Side-chain swaps in a minibinder against a MarR family regulator

The starting design is a 69-residue, three-helix minibinder that lays its first helix against a MarR family transcriptional regulator from a Chloroflexota bacterium. None of these binders has been made or assayed; all structures and binding effects are predictions.

Target sequence: MPGQMYDPAIQRAVLEKLARWRQLPEGDLIGMLSPVERLRYRPEALDDLEWDGLIVARDAGDERVVSITEAGEAWLRQRGGIQSEGGGAA

Starting design: QEPSPEDFAEYANVVLNRAAERMAKSGDAEKAARVQARIQELLRKIFEGGAASYLRYHEEASRLIRSLQ

Binder P3, F8 and Y11 gather around target W21, with Y11 also reaching target L24 and M32. Binder V14 rests on target D28, G31 and M32. Salt bridges flank this patch, from binder D7 to target R20 and from binder R18 to target D28 and E63, while the binder's terminal Q69 meets target P25 and D28. Each design below carries swaps in the binder and is compared with its parent, the best design up to that point.

1. V14G/A32T removes the valine side chain lying on target D28, G31 and M32 and alters a helix 2 alanine with no lasting target contact. With these swaps, the binder likely ranks far below the parent. No reliable pose emerges. Glycine would both empty the contact and loosen helix 1, though the threonine's share is unknown.

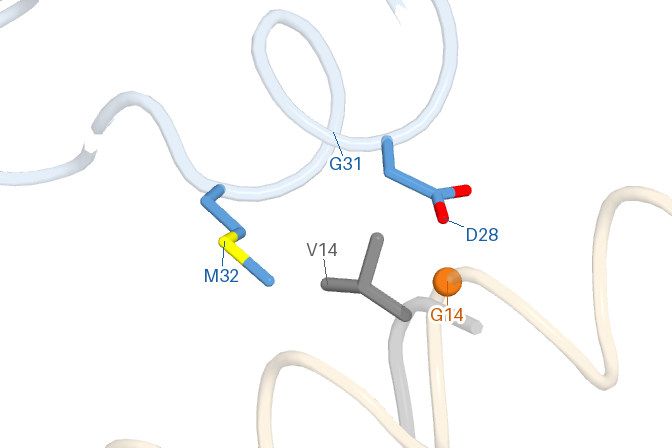
V14G beside target D28, G31 and M32, with the old side chain in gray, the new in orange and target residues in blue. Only one of the repeated predictions is pictured each time, with dashes for its possible hydrogen bonds; only those that persist from model to model count as bonds in the text.

2. Y11K/R66N replaces the tyrosine covering target W21, L24 and M32, along with a helix 3 arginine that has no steady partner. The predicted change in binding is a large decrease. The binder cannot be placed with confidence, plausibly because lysine brings a charge to a hydrophobic patch.

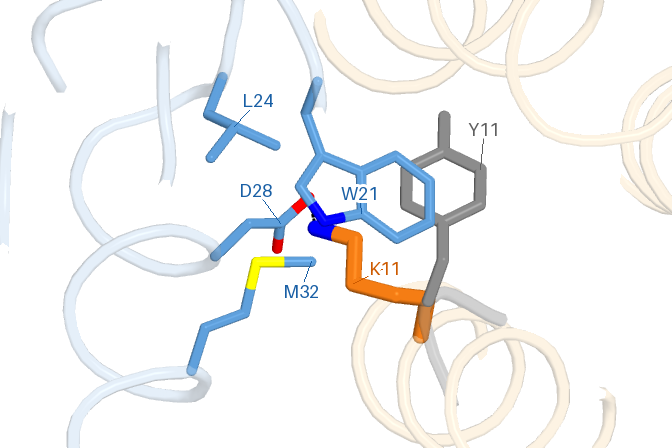
Y11K with target W21, L24, D28 and M32.

3. F8L/R66N pairs the same arginine swap with a smaller side chain in place of the phenylalanine on target W21. The computed call is much better, and this design becomes the parent. The binder shifts: N66 lies against target D62 and hydrogen-bonds to target E63, while L8 only grazes target W21. Binder D7 and Y54 now reach that tryptophan and binder E10 pairs with target K17, although binder P3, Y11 and R18 each give up a packing contact. Recruiting helix 3 may explain the gain, which cannot be assigned to either swap alone.

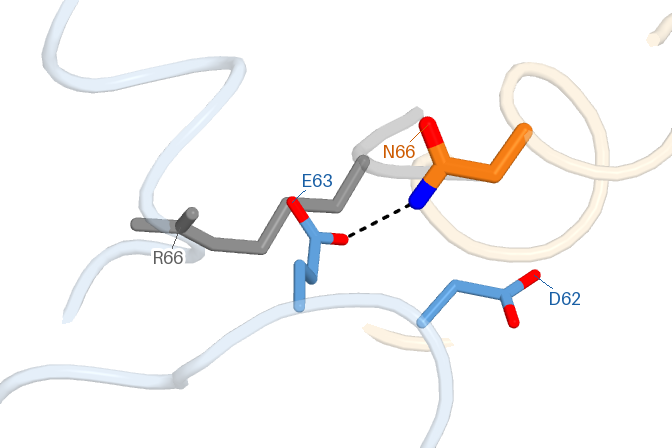
R66N near target D62 and E63, with the old binder laid onto the new pose.

4. E2W/N66R changes a loop glutamate with no steady contact and restores arginine where asparagine meets target D62 and E63. The resulting binder is expected to rank well below the parent. W2 finds no partner, and the pose moves again, with R66 bonding to the backbone of target W21 and Q23 and binder Y54 losing its hold on both. The short amide probably suits the parent's pose better than a long arginine does.

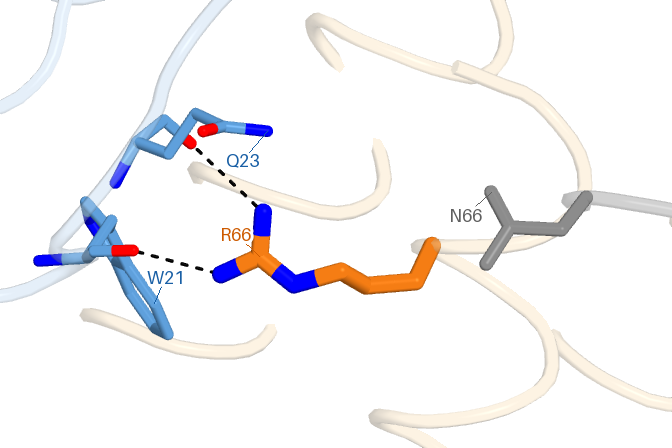
N66R near target W21 and Q23, with the old binder laid onto the new pose.

5. Y11H/Y54F alters two tyrosines, the first touching target W21 and M32, the second touching target W21 and bonding to the backbone of target Q23. Predicted binding falls sharply. No dependable pose is found. Histidine offers less hydrophobic surface and phenylalanine lacks the bonding hydroxyl, so either could be responsible.

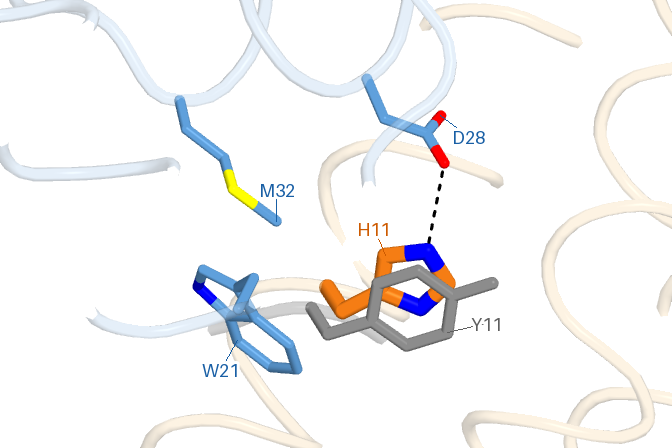
Y11H with target W21, D28 and M32.

6. R18K/Y54Q replaces the arginine that lies on target G27 and pairs with target D28, plus the tyrosine at target W21 and Q23. The computed call is much worse. The complex is left uncertain. Lysine keeps the charge but may not reproduce arginine's reach and flat bonding group, and glutamine offers the tryptophan no ring.

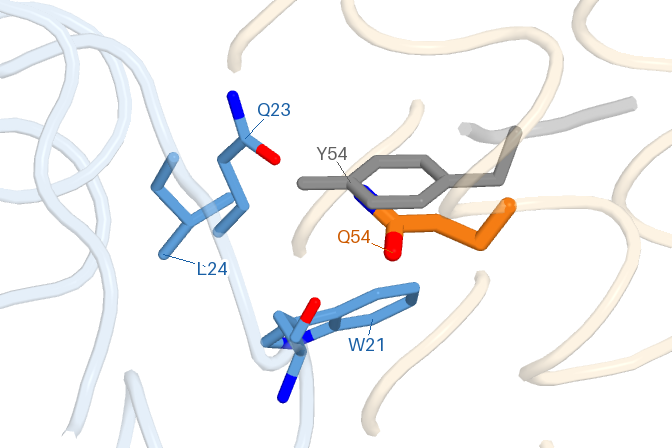
Y54Q with target W21, Q23 and L24.

7. Q1F/E10A changes the unengaged first residue and the glutamate paired with target K17. With these swaps, the binder likely ranks alongside the parent, which is retained. F1 settles on target W21 and R22 and binder L8 closes on that tryptophan, but the salt bridge goes, as does packing between binder D7 and target R20. The gains and losses may cancel, or all may be minor.

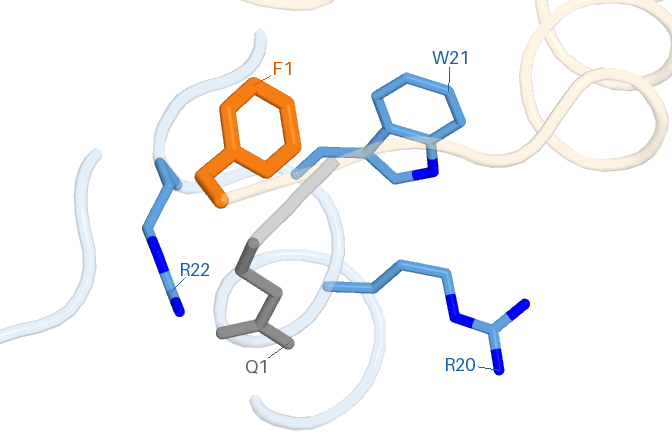
Q1F with target R20, W21 and R22.

8. V14A/H58R trims the valine on target D28, G31 and M32 and replaces a histidine that bonds to target Q23 and rests on target P25. The predicted effect on binding is a large decrease. There is no trustworthy pose to inspect. Alanine may underfill its site, and arginine may be too long for the space the histidine occupies.

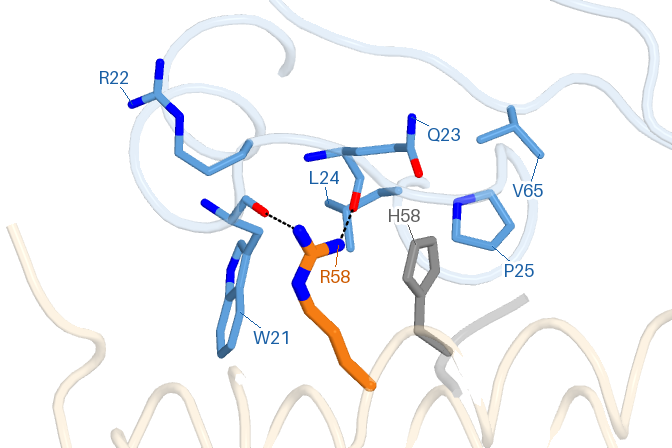
H58R with target W21 through P25 and V65.

9. Y54F/E59Q removes the hydroxyl bonded to the backbone of target Q23 and neutralizes a glutamate that pairs with target R58 and touches target V65. The modelled verdict is much worse. F54 lies against target W21 and L24, and Q59 bonds to target Q23, which binder L55 leaves. These contacts apparently cannot make up for the lost backbone bond and salt bridge.

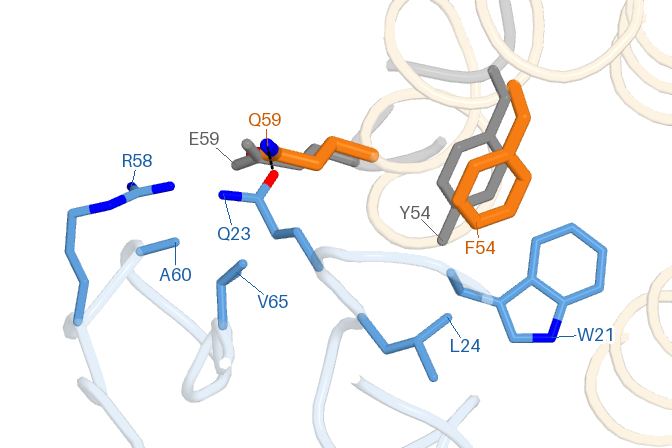
E59Q and Y54F with target W21, Q23, L24, R58 and V65.

10. A51L/Y54H enlarges an alanine with no steady contact and again replaces the tyrosine at target W21 and Q23. With this pair, the binder likely ranks above the parent, and both swaps are carried forward. L51 covers target W21 and R22, while H54 keeps both the ring contact and the backbone bond. Binder L8 also closes on target W21 and binder H58 on target L24, as binder L55 eases off target Q23. The likely benefit is added nonpolar contact with the hydrogen bond preserved, though the swaps are not separated.

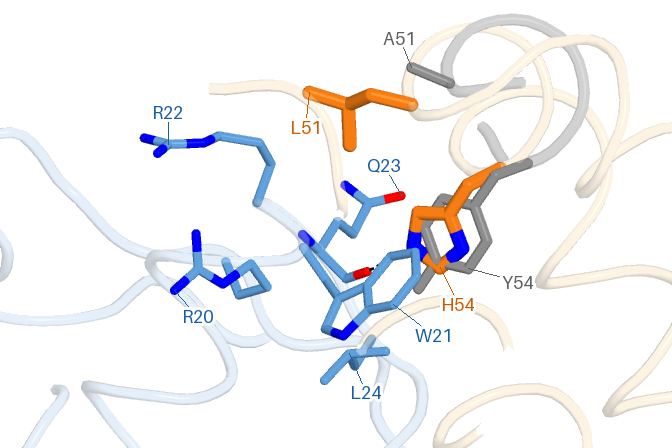
Y54H and A51L with target R20 through L24.

11. L8M/L55M replaces one leucine on target W21 and another that only brushes target W21, R22 and Q23. Predicted binding is essentially unchanged, and the parent stays. M8 keeps the tryptophan contact and M55 lies along target R22 and Q23, which suggests that extra contact at this edge is worth little.

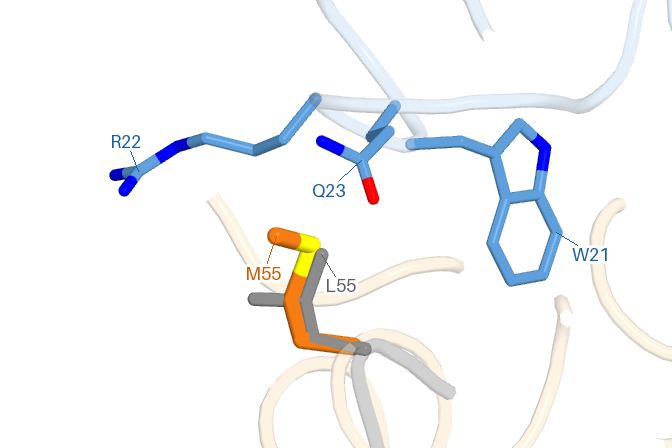
L55M with target W21, R22 and Q23.

12. L51K/N66A changes the leucine on target W21 and R22 and the asparagine bonded to target E63. The computed call is much worse. No convincing pose results. Lysine would put positive charge near target R20 and R22, and alanine cannot supply the side-chain hydrogen bond; both may contribute.

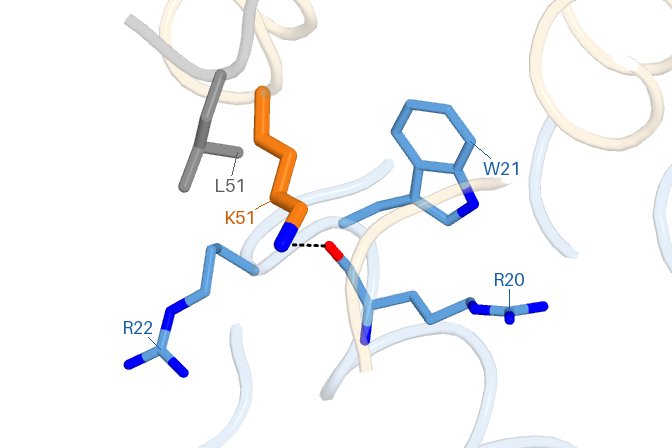
L51K with target R20, W21 and R22.

13. Y11V/V14R shrinks the residue on target W21, L24 and M32 and enlarges the one on target D28, G31 and M32. This binder is expected to rank far below the parent. Its placement is unreliable. Valine probably cannot span the tyrosine's patch, and arginine may not fit where the helices approach at target G31, despite the acid nearby.

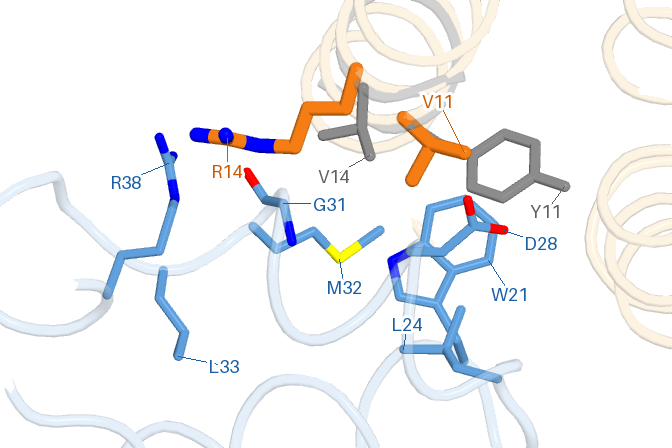
V14R and Y11V laid onto the earlier design's pose, with target W21, L24, D28, G31 and M32.

14. D7A/R18E alters the aspartate that pairs with target R20 and touches target W21, and the arginine that pairs with target D28. The predicted change in binding is a steep decrease. The binder has no well-defined pose, consistent with deleting one salt bridge and turning another into a repulsion.

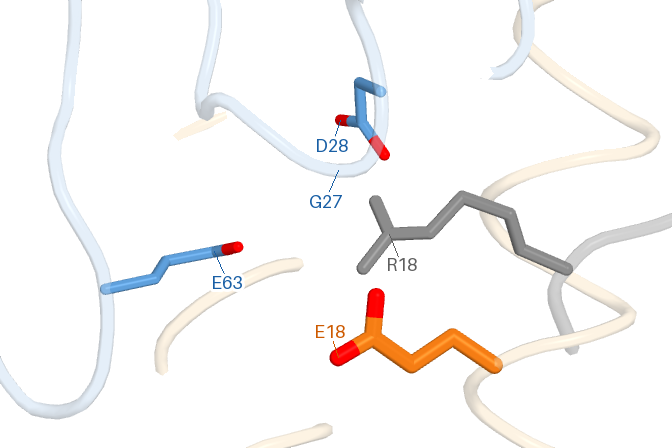
R18E with target G27, D28 and E63.

15. L55W/R63N replaces the leucine skimming target W21, R22 and Q23 and an arginine with no steady partner. The modelled verdict is much worse. No reliable complex is obtained, and the parent's sparse contacts here do not explain why. Tryptophan may be too bulky, or asparagine may weaken helix 3.

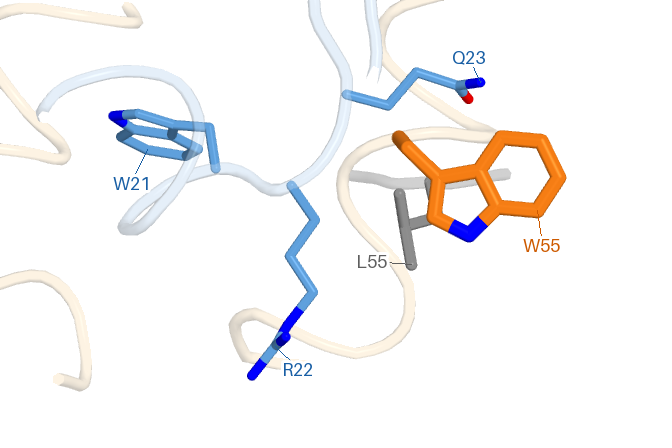
L55W with target W21, R22 and Q23.

16. L8D/L51Q puts polar residues in place of two leucines on target W21, the second of which also touches target R22. With these swaps, the binder likely ranks below the parent. D8 hardly reaches the tryptophan, and Q51 leaves it, bonding to the backbone of target R20 while staying on target R22. The new bond seems not to repay the lost hydrophobic cover.

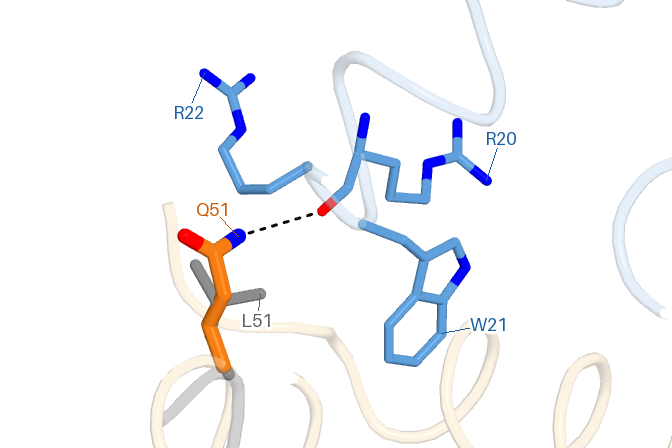
L51Q with target R20, W21 and R22.

17. L8I/L55T introduces branched alternatives to the leucine on target W21 and the leucine loosely adjoining target W21 through Q23. The prediction shows no appreciable change in binding, so the parent is kept. I8 holds the tryptophan, and T55 makes no lasting contact. Binder H54 loses its bond to the backbone of target Q23 and binder H58 leaves target L24, so neither contact appears indispensable here.

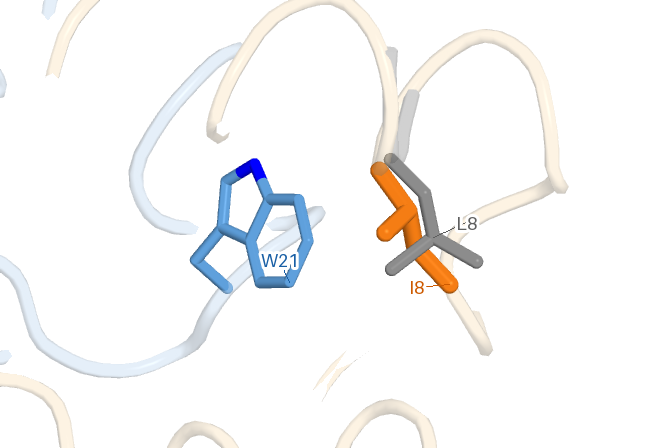
L8I with target W21.

18. D7Q/S62H neutralizes the aspartate at target R20 and W21 and enlarges a serine that touches target P25 and bonds to target E63. The computed call is worse. Q7 hydrogen-bonds to target R20 but loses the salt bridge and the tryptophan contact. H62 keeps the serine's partners and binder Y11 gains target D28, yet binder H58 and E59 slip off target L24 and V65, respectively. Lost charge pairing or crowding of helix 3 could account for the decline.

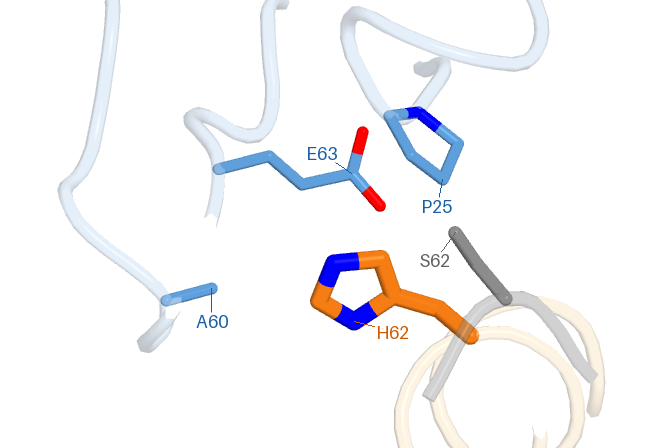
S62H with target P25, A60 and E63.

19. E59R/S62L reverses the charge of the glutamate at target R58 and V65 and replaces the serine at target P25 and E63. Predicted binding shows a large decrease. R59 merely brushes target Q23, L62 keeps only target P25, and binder N66 also loses its bond to target E63. Repulsion from target R58 and the loss of both hydrogen bonds are plausible causes.

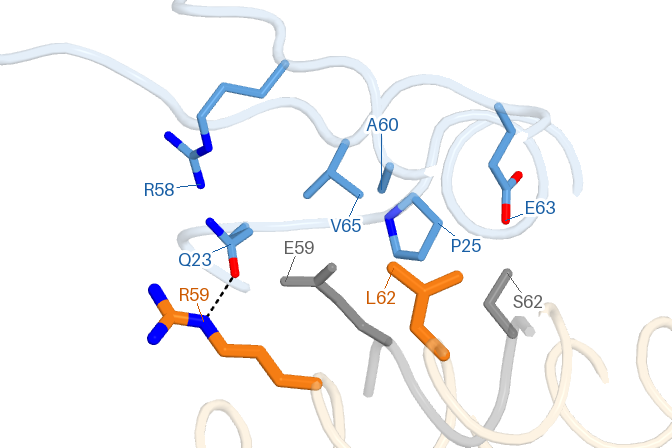
E59R and S62L with target Q23, P25, R58, E63 and V65.

The best design overall is design 10, which carries F8L/A51L/Y54H/R66N. It is predicted to bind far better than the starting design, and its interface is modelled with confidence.

Final design: QEPSPEDLAEYANVVLNRAAERMAKSGDAEKAARVQARIQELLRKIFEGGLASHLRYHEEASRLINSLQ

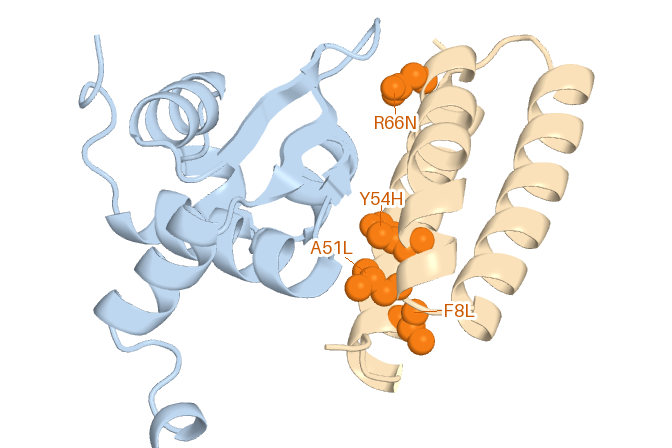
The whole final complex, with the target in pale blue, the binder in pale orange and side chains that differ from the start as orange spheres.

The predictions favor a binder that surrounds target W21 from helices 1 and 3, although paired swaps make each positional preference an inference. On helix 1, they favor a medium nonpolar residue at position 8 (leucine, isoleucine or methionine), tyrosine at 11 across target W21, L24 and M32, and a compact valine at 14 against target G31. Complementary charges frame this patch, with aspartate at 7 for target R20 and arginine at 18 for target D28.

On helix 3, they favor leucine at 51 and a ring capable of hydrogen bonding at 54, both beside target W21, followed by histidine at 58 along target Q23 to P25, glutamate at 59 for target R58, and small polar residues at 62 and 66 for target E63. Binder positions 1, 10 and 55 appear more forgiving, though the design with tryptophan at 55 fares badly. The predictions disfavor charged or small polar side chains at the hydrophobic positions around the target tryptophan, a smaller or much larger residue at 14, bulk at 62 or 66, and neutralized or reversed charges at 7, 18 and 59.